An aspartate on a loop of the bacterial ribonuclease VapC holds its negative charge out toward the nanobody studied here. Around it lie a histidine-bearing helix and a second helical stretch that offers threonine, leucine and glycine. All structures and binding effects described here are computed, and none is measured.

Target: MTRYLCDTNCLIASVCDWHEHHARTHAEVQRRNRAGQQLVLATHSLAEIYAVLTRLPPPRRMRGQDALTLIEGNWSDTPATHLTARETWDALRSAQLRNVRGGQMYDALIATAALKARSSAILTWNHRNFEPFAGDIRIESPP

Starting nanobody: DVQLVESGGGLVQPGGSLRLSCAASESIFSFNDMAWYRQGPGEQRELVAVIFINGKIIYADSVKGRFTISRDNAKNMVYLLMSNLRPEDTAVYYCNRLGQEPWGQGTQVTVSS

A model of the two together, with the target as the first chain:
């Protein structure tokens, strides 16, 4: 079974119609599901989605209960890969060697989770953020 | 410029039934998690039922077994069938994209003996 990991932004895009890429992302996730591909996610993406949805500017800001409901309904049955403390330290060392900077460190954690899950690809709208990992895993965007 | 229009509310006796309807802009419901909320006097909006993009359905504990949410993508409609209504179900009911703006005007449901 082919596995692919959606980054946090792609997960949000797939279920939130205010996202500029919603229709294309939703359609691509559906296409992959029909093709028998397994969506996986990094466990920390669940927390990031909650943080994003509850901190959006009005009028899009969601109450915590609504954000949690959205996350549970869409991904409670989705395989999630978490990093142990040791794996997180290894990810930091790898990120330093790859010249990862700033907020790109969170994308490095996503990429590390994708590799741990043996994903064949990362699905993202931010290909540039994953470029340090392009030699190790395919970086794809919805068409 | 999504518009949500709720209908089907009214005055009903305890134990009665109502079917609420939600109409929206073309194609919105097949691409969204859709929910019914309700708001009683002086209260915050509370979640009643959700139908997710993936077809999963969740109900608030207070309505489980009595209410049924459904979606007709061909008609671009979402429904809430309410059975065995109680006075505490009295509220303005809203359909919504799971807590996201914009909100419709809602439809009043009053359960009174």
């Amino acid at each position: 079974m082919t596995r692919y990991l959606c980054d946090t932004n792609c997960l949000i895009a797939s279920v939130c119609d205010w996202h500029e890429h919603h229709a294309r992302t939703h359609a691509e996730v559906q296409r992959r599901n029909r093709a028998g591909q397994q969506l996986v996610l990094a466990t920390h993406s669940l927390a990031e989605i909650y943080a994003v949805l509850t901190r959006l500017p009005p009028p899009r800001r969601m109450r915590g209960q609504d954000a949690l409901t959205l996350i549970e309904g869409n991904w409670s049955d989705t395989p999630a890969t978490h990093l142990t403390a040791r794996e997180t330290w290894d990810a930091l060392r790898s990120a330093q060697l790859r010249n990862v900077r700033g907020g790109q460190m969170y994308d490095a954690l996503i990429a590390t989770a994708a590799l741990k899950a043996r994903s064949s690809a990362i699905l993202t709208w931010n290909h540039r953020n994953f470029e340090p990992f392009a030699g190790d895993i395919r970086i794809e965007s919805p068409p | 410029d999504v518009q949500l229009v709720e209908s089907g509310g009214g005055l009903v006796q305890p134990g009665g039934s109502l079917r609420l309807s939600c109409a929206a802009s073309e194609s919105i419901f097949s691409f969204n998690d859709m929910a019914w909320y309700r708001q009683g006097p002086g209260e915050q909006r509370e979640l009643v039922a959700v139908i997710f993009i993936n077809g999963k359905i969740i109900y608030a504990d207070s309505v489980k077994g009595r209410f049924t949410i459904s979606r007709d993508n061909a008609k671009n409609m979402v429904y809430l069938l309410m059975s065995n209504l109680r006075p505490e179900d009295t509220a303005v009911y809203y359909c919504n994209r799971l807590g996201q703006e914009p909100w419709g005007q809602g439809t009043q449901v009053t359960v009174s003996s």

Numbering runs sequentially along each chain, without an antibody scheme. That aspartate is the target's D17. Edited residues always belong to the binder, and the partners they touch belong to the target. Each step is compared with the reference, the best design up to that point.

## Step 1: R97H

R97, in CDR3, forms a salt bridge with the target's D17. With histidine here, the design ranks lower. H97 only grazes D17, probably because it is shorter and mostly uncharged, and the binder's I53 loses the target's H26.

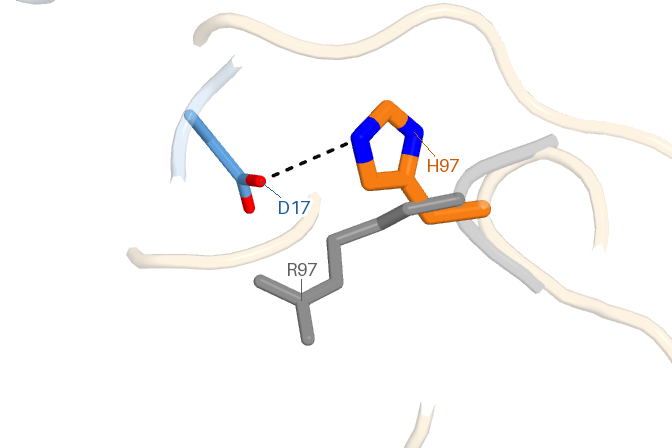
R97H near D17, with the old side chain in gray, the new one in orange and the target in blue. Each close-up shows one of several predicted models, with close polar atoms joined by dashes; only those that persist from model to model count as bonds in the text.

## Step 2: F52Y and R97Y

F52, in CDR2, rests against the target's T69 and G73, while R97 pairs with D17. The double tyrosine variant ranks worse. Y52 keeps its packing and adds a hydrogen bond to the T69 backbone, but Y97 finds no lasting partner. Losing D17 is the likelier cause, though the edits are not separated.

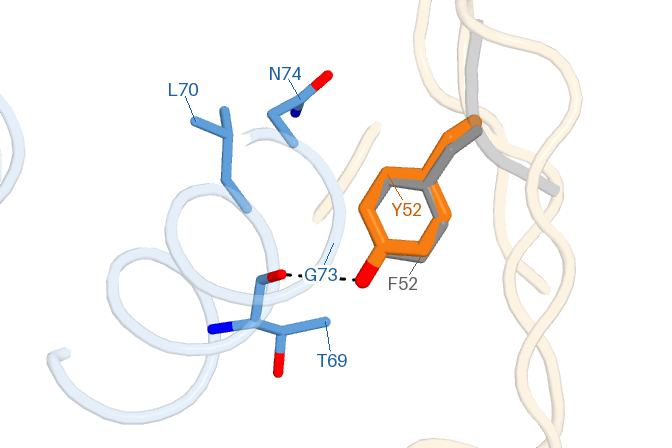
F52Y beside the target's T69, L70, G73 and N74.

## Step 3: S30E and F52Q

S30, in CDR1, just brushes the target's H26, and F52 covers T69 and G73. Together the edits are predicted to destabilize the complex severely. No reliable binding arrangement emerges, so either the added charge or the missing ring could be responsible.

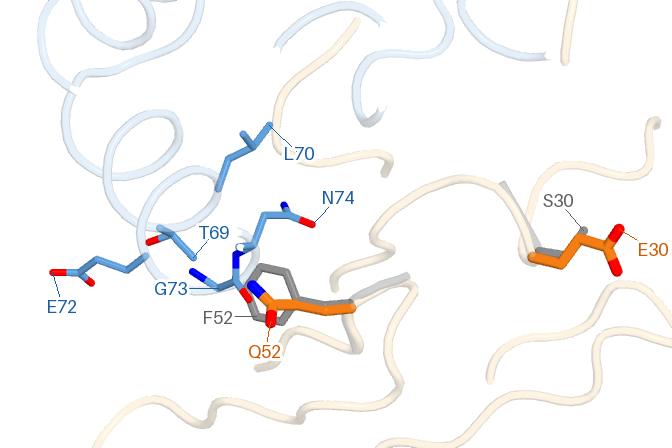
The F52Q, S30E variant laid onto the earlier design's pose, with the target's T69, L70, E72, G73 and N74.

## Step 4: D33T

D33, in CDR1, hydrogen-bonds to the target's N74. Threonine leaves the rank about the same, and the reference stays. T33 merely skims L70, while the binder's F52 picks up L70 and its L98 picks up M62. The hydrogen bond seems dispensable, or the new packing offsets its loss.

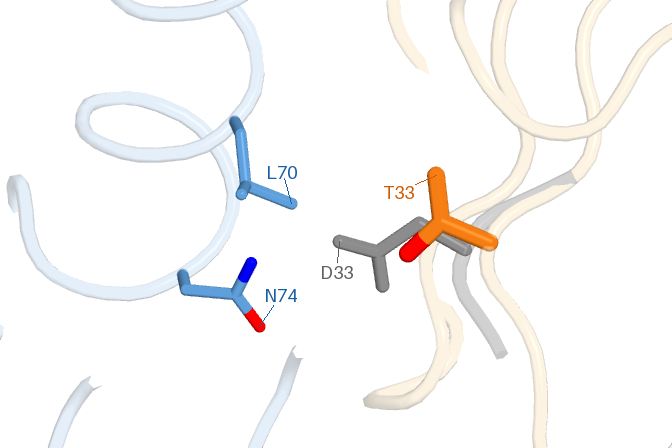
D33T with the target's L70 and N74.

## Step 5: F52N

This time F52, lying over the target's T69 and G73, changes alone. The design ranks far lower, and the model cannot place it with confidence. Glycine leaves a flat patch on a helix, which a broad ring probably covers much better than a small polar amide.

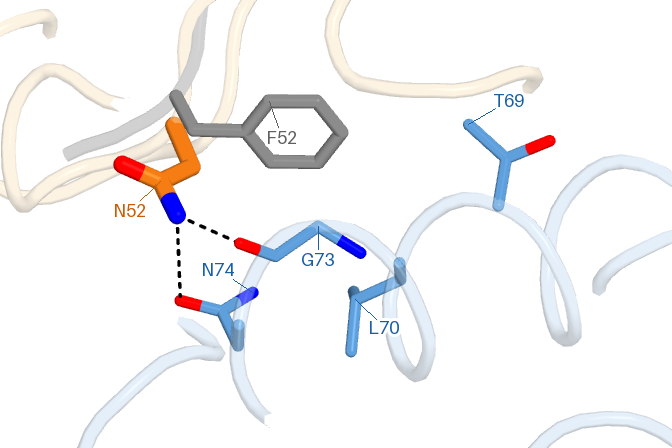
F52N facing the target's T69, L70, G73 and N74.

## Step 6: F31R and L98M

F31, in CDR1, leans on the target's H26 and makes a backbone hydrogen bond to H22. L98, in CDR3, touches T69 and L70. The pair ranks higher and becomes the reference. M98 keeps the leucine's partners, while R31 has no consistent contact in this model. The binder's F52 gains L70 and its I58 gains T69 and E72, although N32 and I53 lose some packing. A closer fit along the T69 helix may explain the gain, but neither edit can be credited alone.

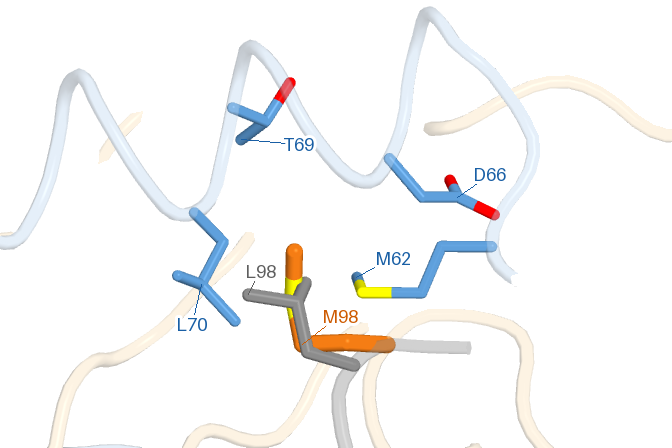
L98M among the target's M62, D66, T69 and L70.

## Step 7: N54K

N54, in CDR2, hydrogen-bonds to the backbone of the target's G73. Lysine is predicted to destabilize the complex. K54 keeps that bond and also reaches N74, yet the binder's K56 loses a salt bridge with the target's D77. The neighboring positive charges may interfere with each other.

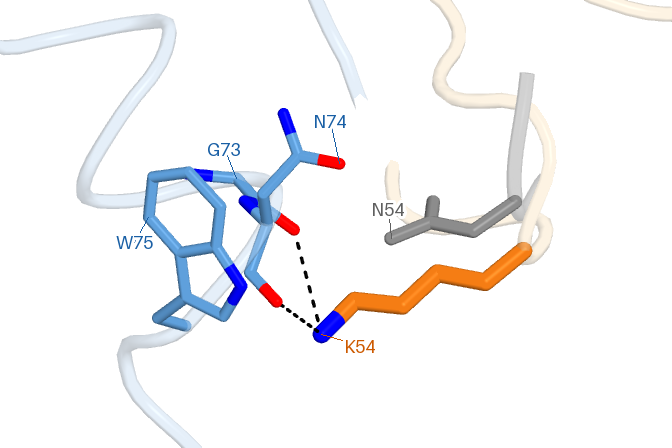
N54K near the target's G73, N74 and W75.

## Step 8: F52G

In the current reference, F52 touches the target's T69, L70 and G73. Removing its side chain makes the design rank far worse, with no dependable placement. As with asparagine, the likely problem is that nothing covers this face of the helix.

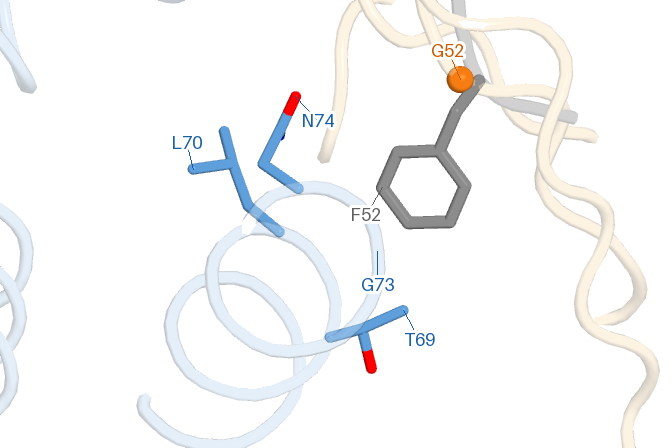
F52G opposite the target's T69, L70, G73 and N74.

## Step 9: I58Y

I58, in CDR2, sits against the target's T69 and E72. Tyrosine is predicted to stabilize the complex and is carried forward. Y58 touches only T69, while the binder's R31 gains H22 and its K56 slips off G73. The ring may cover T69 better, but the contacts do not clearly explain the improvement.

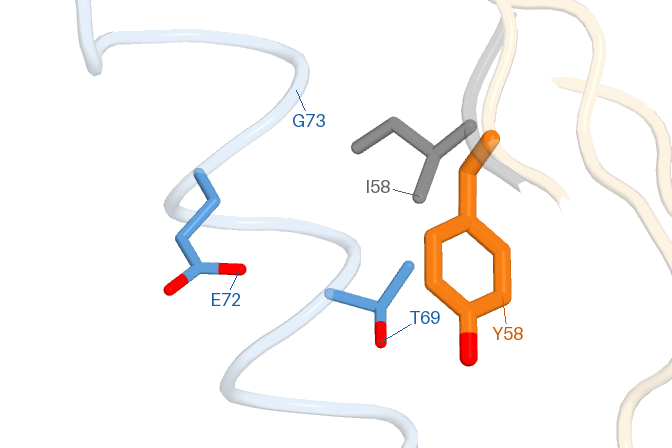
I58Y with the target's T69, E72 and G73.

## Step 10: S30G

S30 has only a glancing contact with the target's H26. The glycine variant ranks lower. G30 is just as marginal, and the binder's I53 even gains V15 and H26, so contacts do not account for the result. Glycine may make CDR1 too flexible.

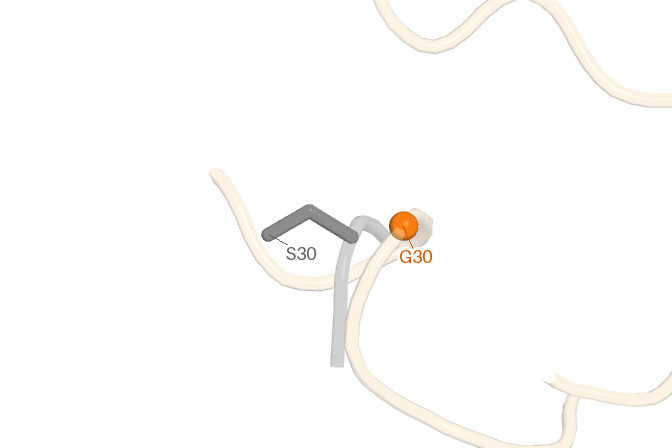
S30G, with no target residue close enough to be drawn.

## Step 11: S30D and K56V

S30 sits at the rim near the target's H26. K56, in CDR2, hydrogen-bonds to S76 and forms a salt bridge with D77. This combination ranks far worse and yields no trustworthy arrangement. Valine can make neither polar interaction, but the new acid at position 30 could also be at fault.

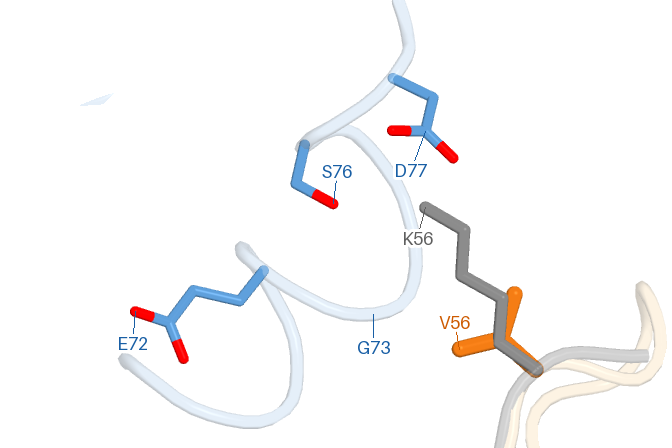
K56V laid onto the earlier design's pose, with the target's E72, G73, S76 and D77.

## Step 12: R97M

R97 still holds its salt bridge with the target's D17. With methionine the design ranks better, giving a new reference. M97 lies against D17, and the binder's N32 gains a hydrogen bond to H22. A positive charge is apparently not required here. Arginine and methionine are both long and flexible, and may reach D17 in a way the rings tried earlier, in a different background, do not.

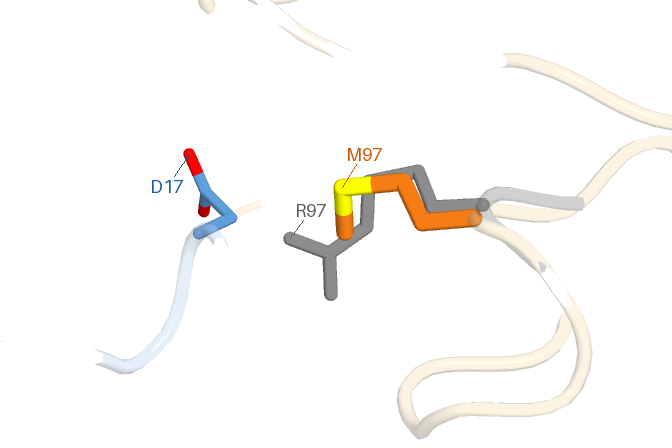
R97M next to the target's D17.

## Step 13: R31L

In this reference, R31 forms a salt bridge with the target's D17, touches H22, A23 and H26, and makes a backbone hydrogen bond to H22. Leucine leaves the rank essentially unchanged, so arginine stays. L31 retains only the backbone bond and the H26 contact, which suggests that the arginine's other interactions add little overall.

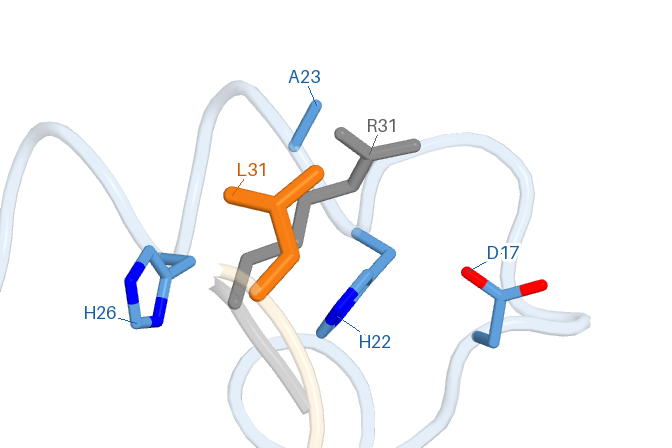
R31L with the target's D17, H22, A23 and H26.

## Step 14: D33W

D33 remains hydrogen-bonded to the target's N74. Tryptophan is predicted to destabilize the complex greatly. W33 reaches M62 and L70, but the binder's R31 loses A23 and H26, and its N32 loses H22. Since threonine was tolerated, bulk is the likelier problem: the large ring may push CDR1 away from the histidine-bearing helix.

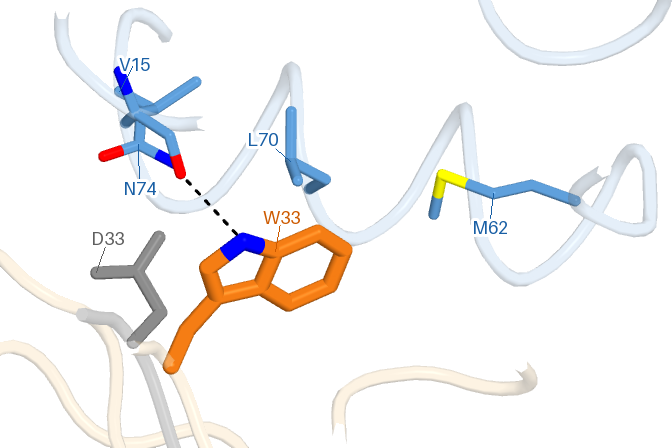
D33W among the target's V15, M62, L70 and N74.

## Step 15: G99A

G99, in CDR3, makes only faint contact with the target's D66. Alanine ranks higher and joins the reference. Both A99 and the binder's M98 now rest against D66. The methyl group probably fills a small gap and may also steady the loop.

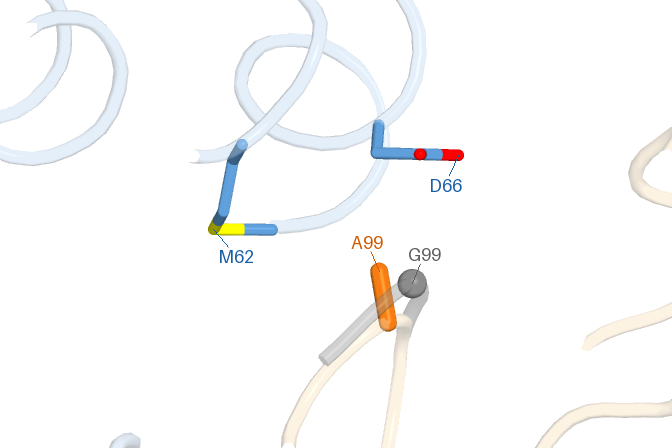
G99A near the target's M62 and D66.

## Step 16: N32D

N32, in CDR1, lies against the target's D17 and hydrogen-bonds to both D17 and H22. The aspartate variant ranks far lower. D32 keeps the H22 bond but brings a negative charge close to D17, and the binder's Y37 loses its bond to D66. Because the side chain's shape hardly changes, repulsion and the loss of a hydrogen-bond donor are the probable causes.

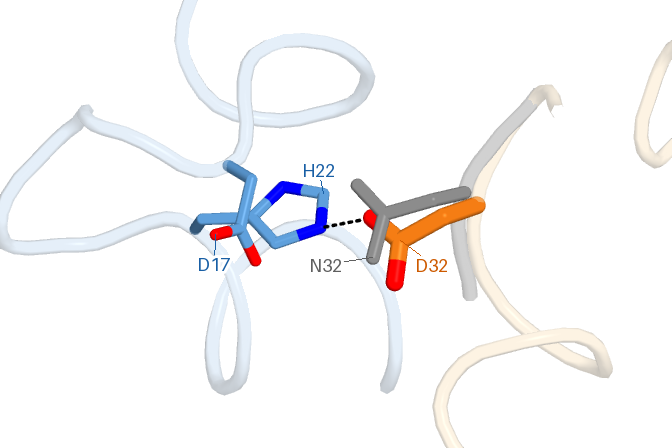
N32D beside the target's D17 and H22.

## Step 17: D33M and M98Q

D33 bonds to the target's N74, and M98 spans D66, T69 and L70. Changing both is predicted to destabilize the complex sharply, leaving no credible placement. Methionine may crowd position 33, and glutamine puts a polar group against a largely nonpolar patch, but their effects cannot be told apart.

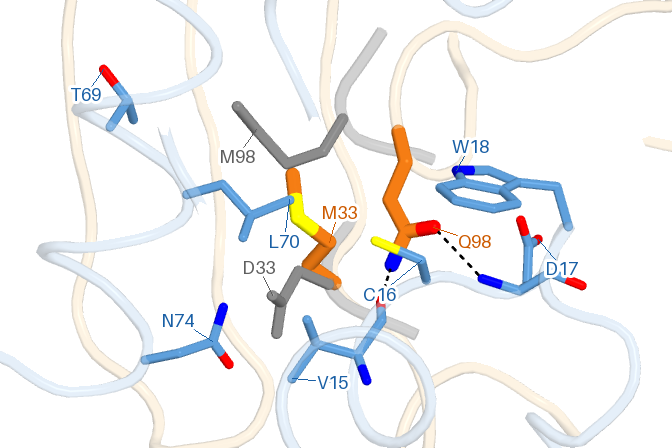
M98Q and D33M with the target's V15, C16, D17, W18, T69, L70 and N74.

## What the target wants

The best design comes from step 15. It carries F31R, I58Y, R97M, L98M and G99A, ranks far better than the start, and has a confidently predicted interface.

Final nanobody: DVQLVESGGGLVQPGGSLRLSCAASESIFSRNDMAWYRQGPGEQRELVAVIFINGKIYYADSVKGRFTISRDNAKNMVYLLMSNLRPEDTAVYYCNMMAQEPWGQGTQVTVSS

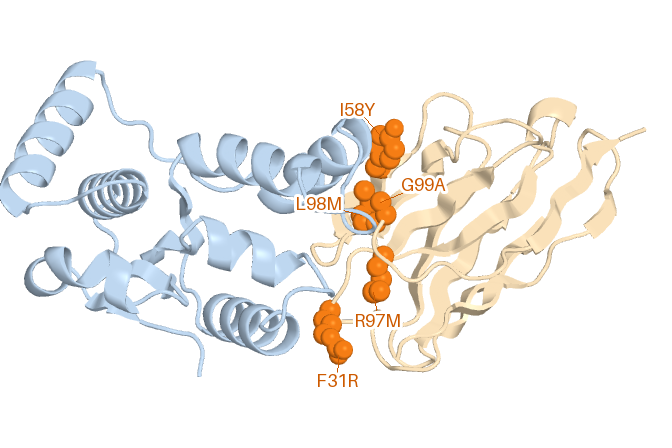
The whole final complex, with the target in pale blue, the binder in pale orange and the side chains that differ from the start as orange spheres.

Along the target's helix from D66 to G73, the predictions favor nonpolar and aromatic cover: the binder's F52 over T69 and G73, Y58 against T69, and a small A99 at D66. M98 fits here too, though it was never tested alone. The binder's framework residues Y37, R45 and L47 and its CDR3 residues Q100 and E101 also make contacts, but were never varied.

At the target's D17, the predictions favor a neutral hydrogen-bond donor, N32, and a long flexible side chain at position 97, where methionine outranks arginine. Binder position 31 accepts arginine or leucine against H26. Near the target's G73 and D77, they favor keeping N54 and probably K56, along with S30 at the opposite rim.

The binder changes they disfavor most are an acid at position 32, loss of the ring at 52, and bulk at 33, where the compact aspartate and threonine both fit. Histidine at 97, lysine at 54 and glycine at 30 carry smaller predicted costs.